Editing a minibinder against ribosomal protein uS4

The starting design is a 64-residue, four-helix minibinder that sits against small ribosomal subunit protein uS4 from the Parcubacteria group, mainly through its third helix.

Target: MGRYLGPRTKYLRRFGLLPQKTQQRIFKKNKTAYGQRLEEKQKLKFIYDISEKQFSRYVNEAIKSHEDPALFLFRKLEMRLDNVIFSFGFARSRQEARQLVSHGHVFVNDNKIDIPSYQVIARDNISMGKNILDKILEREKISERKPENLPGWLGREDGLGIVRHYPAKSDIRRDVDFELIIEFYS

Starting binder: SEADEIAEAIAERFQEAPEPRALARSFTSSERFIVAMRLQEYLKGPGRDNANARRILDIFKALL

Backbone model:
């Protein structure tokens, strides 16, 4: 009886109080091609916490570019200042990162940048205001929480972040199918 | 609604967990996304004052 316990059984263990039928409805997989593309788009928008207006603009730029559209779209999302602040671990969520940026706590090459959608470039140095940085470092010490999976295109030492280079194709997150999203808008 | 009851039950289950971040990590990426979406919609409506649900959503968002 060492039979593979399928994803449904794992869900039951995690949600012990939920009926099996309800758990199946929560995690029901969309089977139509259109529905799969729509779901993938909604997933990516949710991850980066951006509006359809701005997301569609990035996708259209990616489609019109002479580059790989998936890589282009990934770079546009990853290189947003709010996402970079989150990726360094200076914020616990992209929403918190956005608030830190918009409230003037973030500096790019010693210049205050308060635009969450600001696109960082290779070799940019990212820092936080001193008071906010002190709170961040103390929070990390207490919780022992530091980013364990800082992407290779970013570097962090103490309270200073650096954009080492542009994200490469190998950096594209594997839990999202960017090609399905490009297809949705095509 | 049933979706709101599900979101509330998930948040309560995570409140009982000794290590809710570890429990969230045990989910697949797609599962974490679905749970996070459910919690966010709940918090926009009947759950708007549910501080526990907000905390659990933040845990899931940190893993996305």

On that helix, binder Phe33, Ala36, Met37 and Gln40 gather around target Phe46, while Ile34 and Val35 lean on target Phe27. The first helix covers target Phe15, Thr22 and Ile26, and salt bridges join binder Glu2 to target Arg25 and binder Glu31 to target Arg14. All structures and binding outcomes here are computed, not measured. Each trial is compared with the current lead, initially the starting design.

Trial 1 puts glutamine in place of Phe33, and predicted affinity goes down sharply. In the current lead, this third-helix ring packs against target Gln42, Lys43 and Phe46; with glutamine, no reliable pose emerges. A flexible polar side chain probably cannot replace that broad, nonpolar face.

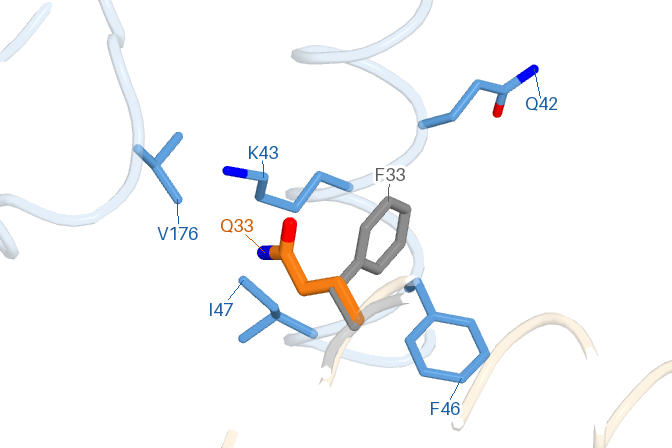
Glutamine in place of Phe33, overlaid on the earlier pose near target Gln42, Lys43 and Phe46, with the old side chain gray, the new one orange and target residues blue. Only one of the repeated predictions is pictured each time, with dashes for its possible hydrogen bonds; the text follows the consensus of the predictions, so the two can differ.

Trial 2 tries histidine in place of Phe33. What this does, basically, is reduce predicted binding, though less severely than glutamine. The binder's placement is again uncertain. Histidine keeps a flat ring, but a smaller, more polar one that likely fits less well against target Phe46. Phenylalanine stays.

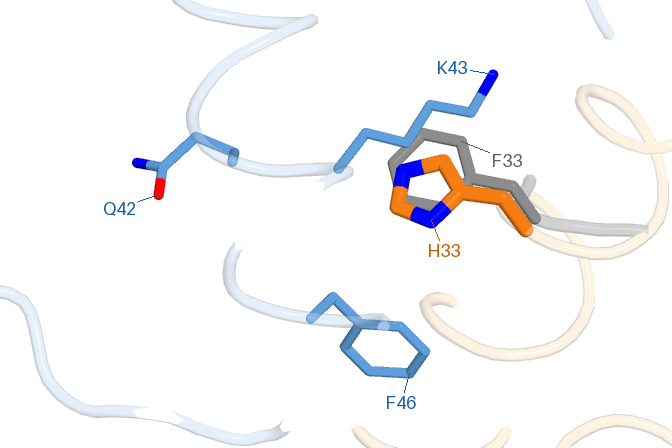
Histidine in place of Phe33, with target Gln42, Lys43 and Phe46.

In trial 3, proline in place of Phe27 is strongly unfavorable for predicted binding. The binder's Phe27 lies in the loop before the third helix, resting on target Arg14 and Phe15, and the variant has no dependable pose. Proline both removes the aromatic surface and restricts the backbone, so either could be responsible.

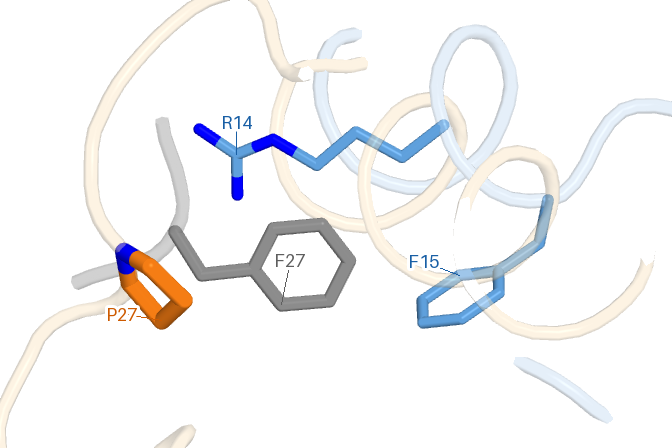
Proline in place of Phe27, overlaid on the earlier pose beside target Arg14 and Phe15.

Trial 4 has leucine in place of Ile6, and predicted affinity stays about the same. Isoleucine packs from the first helix onto target Thr22 and Ile26. With leucine the pose shifts, the new side chain only grazes target Leu12, and binder Ile10 leaves target Phe15. This part of the interface seems to tolerate some rearrangement, but the edit is not kept.

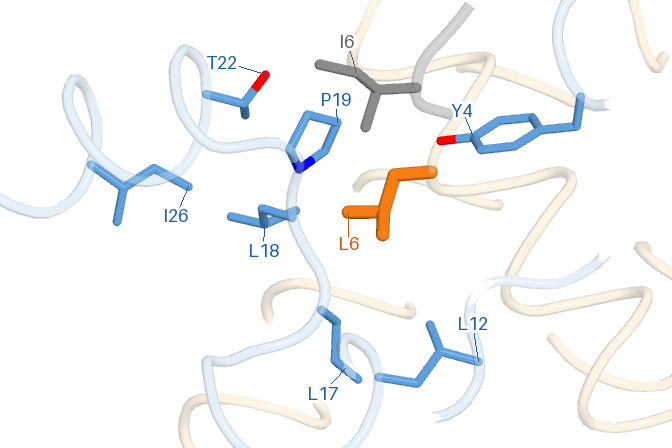
Leucine in place of Ile6, with target Leu12, Thr22 and Ile26 among the surrounding residues.

Trial 5 uses tyrosine in place of Ser29, which cuts predicted binding heavily. Serine, at the start of the third helix, sits against target Asp175 and hydrogen bonds to it. The variant cannot be placed with confidence. Tyrosine also has a hydroxyl, but at the end of a bulky ring, probably too far out to make the same bond.

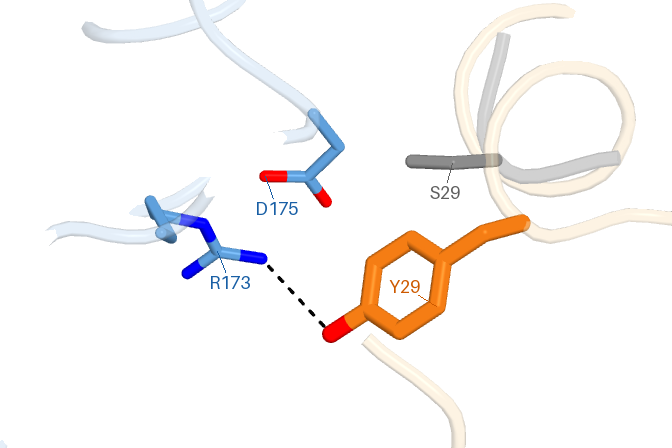
Tyrosine in place of Ser29, with target Arg173 and Asp175.

Trial 6 combines lysine in place of Ile10 with methionine in place of Glu31, and the pair is very unfavorable for predicted binding. In the current lead, Ile10 covers target Phe15, while Glu31 pairs with target Arg14 and touches target Phe27. No convincing pose remains. Putting a charge on a nonpolar contact and removing a salt bridge could each hurt, and this trial cannot separate them.

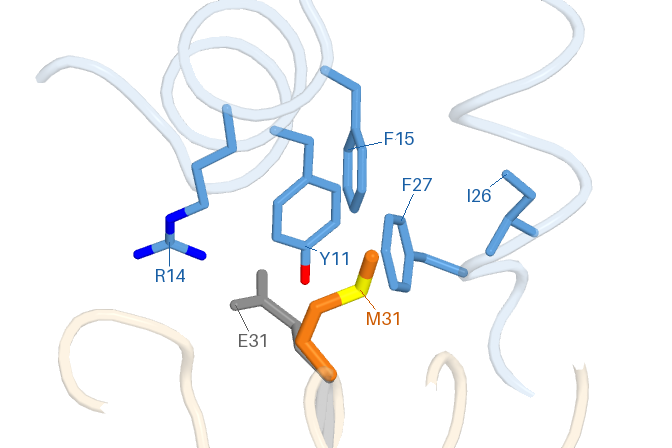
Methionine in place of Glu31, overlaid on the earlier pose near target Arg14, Phe15 and Phe27.

With asparagine in place of Ser30 in trial 7, predicted affinity goes up. Like serine, asparagine hydrogen bonds from the start of the third helix to target Lys43, and now binder Ser29 bonds to that lysine too. The longer amide may let both neighbors engage it together. This variant becomes the current lead.

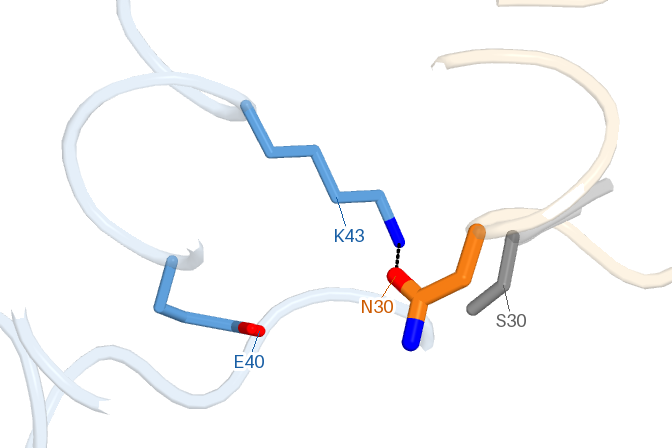
Asparagine in place of Ser30, with target Glu40 and Lys43.

Trial 8 puts glycine in place of Phe33. What that does, basically, is weaken predicted binding drastically. Nothing is left of the side chain that packed on target Gln42, Lys43 and Phe46, and the pose becomes unreliable. Glycine may also loosen the helix. Together with glutamine and histidine, this suggests the position needs a large, mostly nonpolar ring.

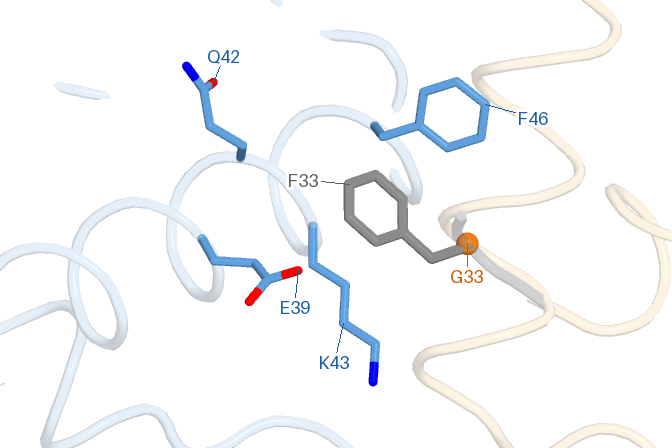
Glycine in place of Phe33, overlaid on the earlier pose near target Gln42, Lys43 and Phe46.

In trial 9, alanine in place of Ile34 is unfavorable for predicted binding. Isoleucine reaches from the third helix to target Ile26 and Phe27, whereas alanine makes no lasting contact. The binder shifts, and its Val35 loses target Phe27. Binder Phe27 and Glu31 pick up target Tyr11, and binder Arg21 meets target Arg145, but these apparently do not make up for the lost nonpolar packing.

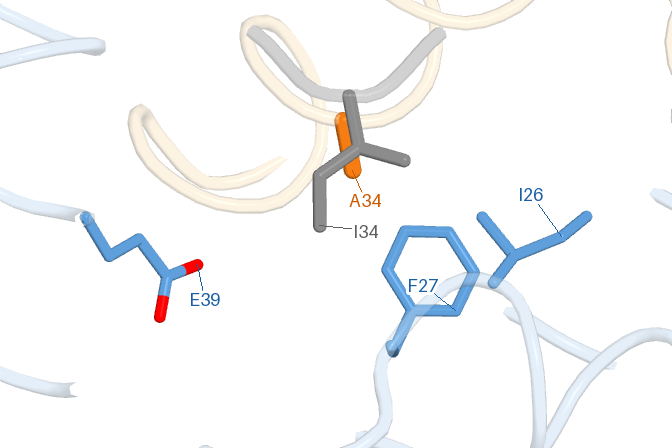
Alanine in place of Ile34, with target Ile26, Phe27 and Glu39.

Trial 10 tries glutamine in place of Arg38, and predicted affinity drops. In the current lead, this third-helix arginine lies against target Ile26, a reminder that its long stem can serve as packing surface. The shorter glutamine holds no consistent contact, and a salt bridge between binder Arg25 and target Glu148 also disappears. Either loss may contribute, and arginine stays.

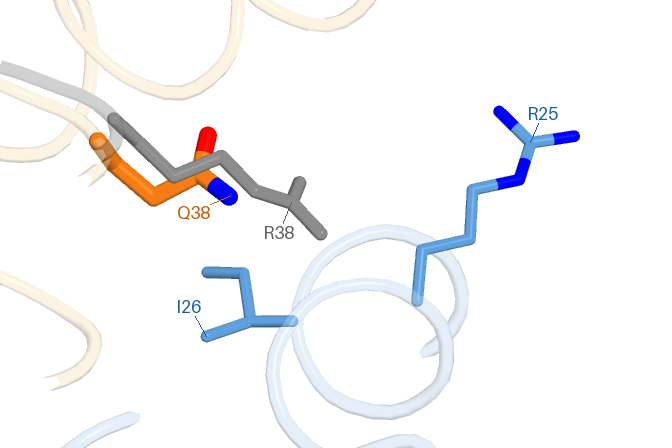
Glutamine in place of Arg38, with target Arg25 and Ile26.

Trial 11 has arginine in place of Met37, and what it does is boost predicted binding. Methionine only brushes target Phe46 in the current lead. Arginine extends from the third helix to form a salt bridge with target Glu39 and a hydrogen bond with target Gln42, while binder Phe33 gains contact with Glu39. A long, positive side chain seems to suit this polar rim. The edit joins Asn30 in the current lead.

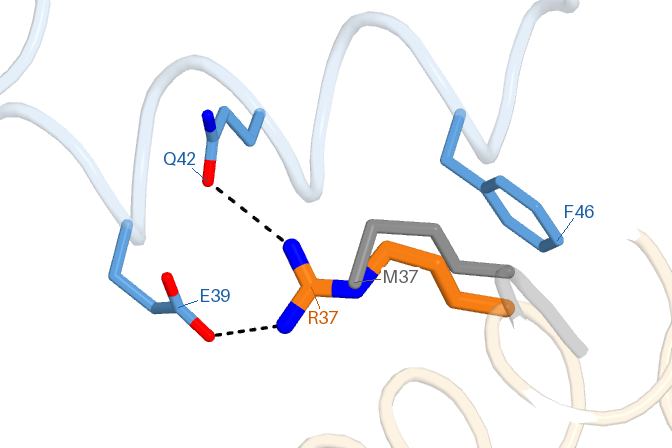
Arginine in place of Met37, with target Glu39, Gln42 and Phe46.

In trial 12, aspartate in place of Glu41 is highly unfavorable for predicted binding. The variant has no trustworthy pose, yet the glutamate makes no sustained contact with the target, so contacts do not explain the result. Aspartate is a poorer helix former and might unsettle the third helix, but that is a guess.

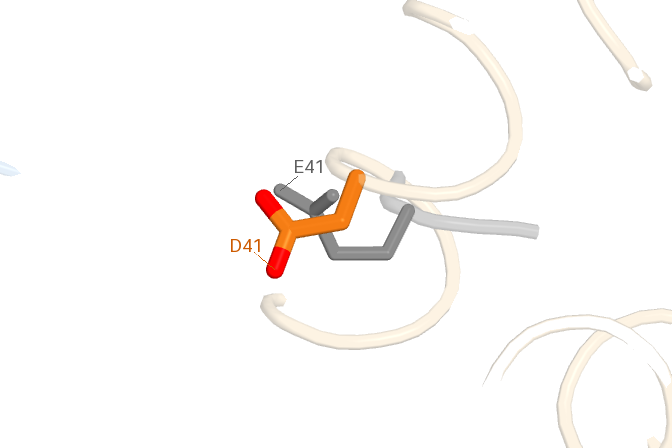
Aspartate in place of Glu41, with no target residue near enough to be drawn.

Trial 13 puts arginine in place of Leu64, and predicted affinity falls steeply. This terminal leucine packs on target Phe46 and Ile47, with a backbone hydrogen bond to target Arg173. With arginine, the binder finds no clear placement. It probably fits the nonpolar patch poorly, and it would bring positive charge to an area already rich in it.

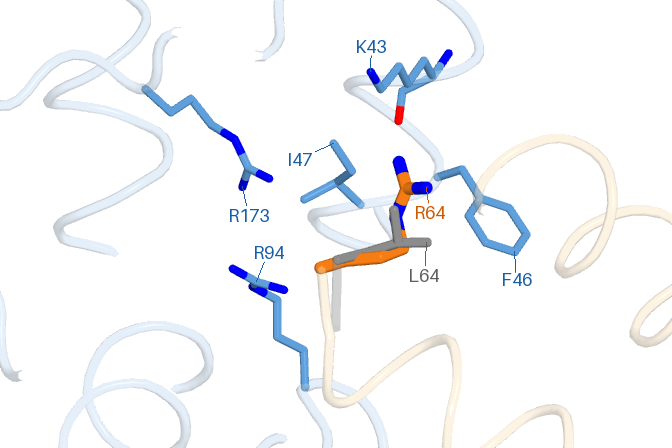
Arginine in place of Leu64, overlaid on the earlier pose near target Phe46, Ile47 and Arg173.

Trial 14 pairs threonine in place of Ser26 with tyrosine in place of Phe33. Together, what they do is improve predicted binding. Ser26, ending the second helix, only skims target Arg14, and threonine has no regular contact. Tyrosine keeps the packing on target Gln42, Lys43 and Phe46 but drops Glu39, while binder Arg38 regains target Ile26. Tyrosine fits the apparent need for a large ring, though neither edit can be credited alone. Both enter the current lead.

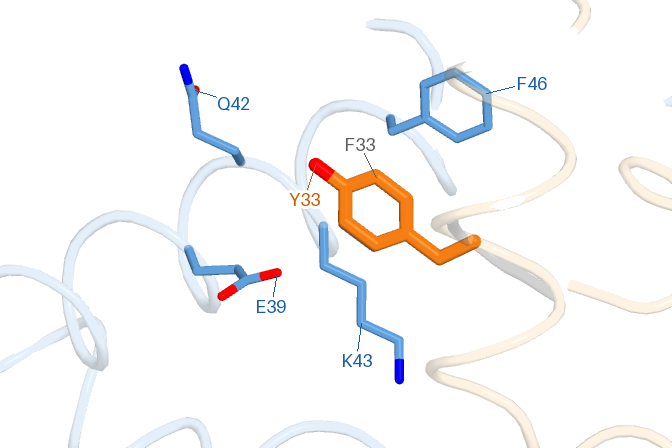
Tyrosine in place of Phe33, with target Glu39, Gln42, Lys43 and Phe46.

In trial 15, aspartate in place of Glu5 is roughly neutral for predicted binding. Neither side chain keeps in touch with the target from this first-helix position, and the charge is unchanged. The same swap is costly at position 41, so even a conservative edit depends on its setting. The current lead stands.

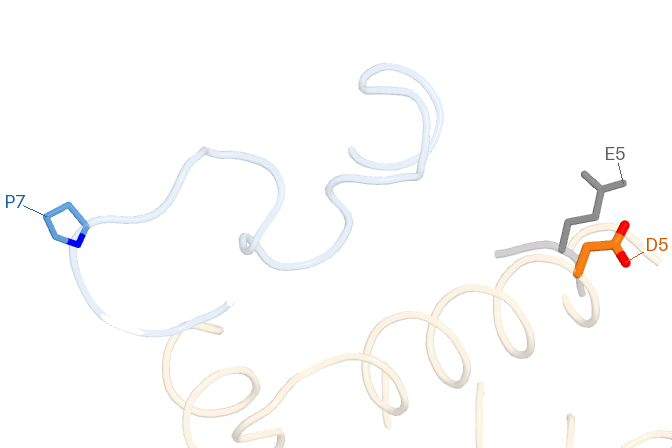
Aspartate in place of Glu5, with target Pro7.

Trial 16 combines aspartate in place of Glu8 with arginine in place of Ala9, both on the first helix, and predicted affinity is essentially unchanged. Position 8 stays clear of the target. Arg9 keeps alanine's packing on target Leu18 and adds a hydrogen bond to the backbone of target Leu17. However, binder Arg13 loses target Phe15, and binder Arg38 comes near the like charge of target Arg25. Gains and losses may cancel, and neither edit is kept.

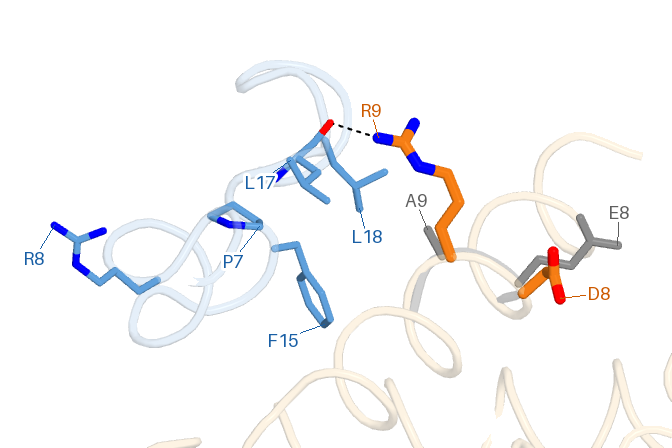
Arginine in place of Ala9 and aspartate in place of Glu8, near target Phe15, Leu17 and Leu18.

The best design overall is the one from trial 14, carrying Thr26, Asn30, Tyr33 and Arg37. It is predicted to bind far better than the starting design, with a confidently modelled interface.

Final binder: SEADEIAEAIAERFQEAPEPRALARTFTSNERYIVARRLQEYLKGPGRDNANARRILDIFKALL

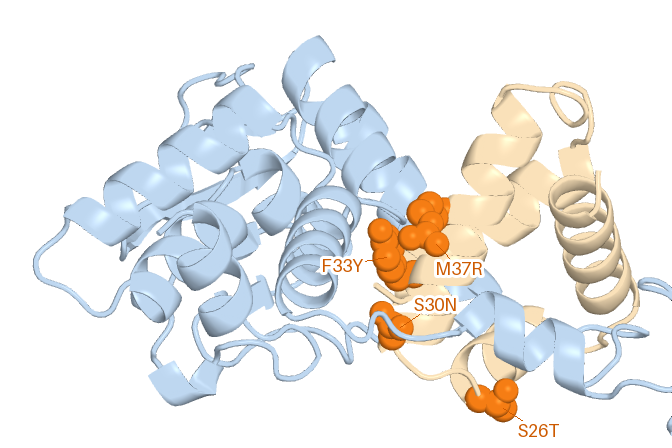
The final complex, with the target pale blue, the binder pale orange and side chains that differ from the start as orange spheres.

For this target, the predictions favor a helix that covers two nonpolar patches. Around target Phe46, that means a large aromatic at binder position 33, phenylalanine or tyrosine, supported by Leu64. Across target Phe15, Ile26 and Phe27, it means keeping binder Phe27, the bulk of Ile34 and the long stem of Arg38.

At the edges, they favor a small hydrogen-bonding residue at 29 for target Asp175 and Lys43, asparagine at 30 and arginine at 37. The reasons for those last two are less secure, because in the final model Asn30 has no steady contact and Arg37 rests on target Phe46 without its earlier salt bridge. Ile10 and Glu31, which pairs with target Arg14, are worth keeping, though they are only tested together.

The edits to avoid, on these predictions, are smaller or strongly polar side chains at 33, trimming 34 or 38, proline at 27, bulk at 29, positive charge at 64 and aspartate at 41. The edits tried at positions 5, 6, 8 and 9 make little predicted difference.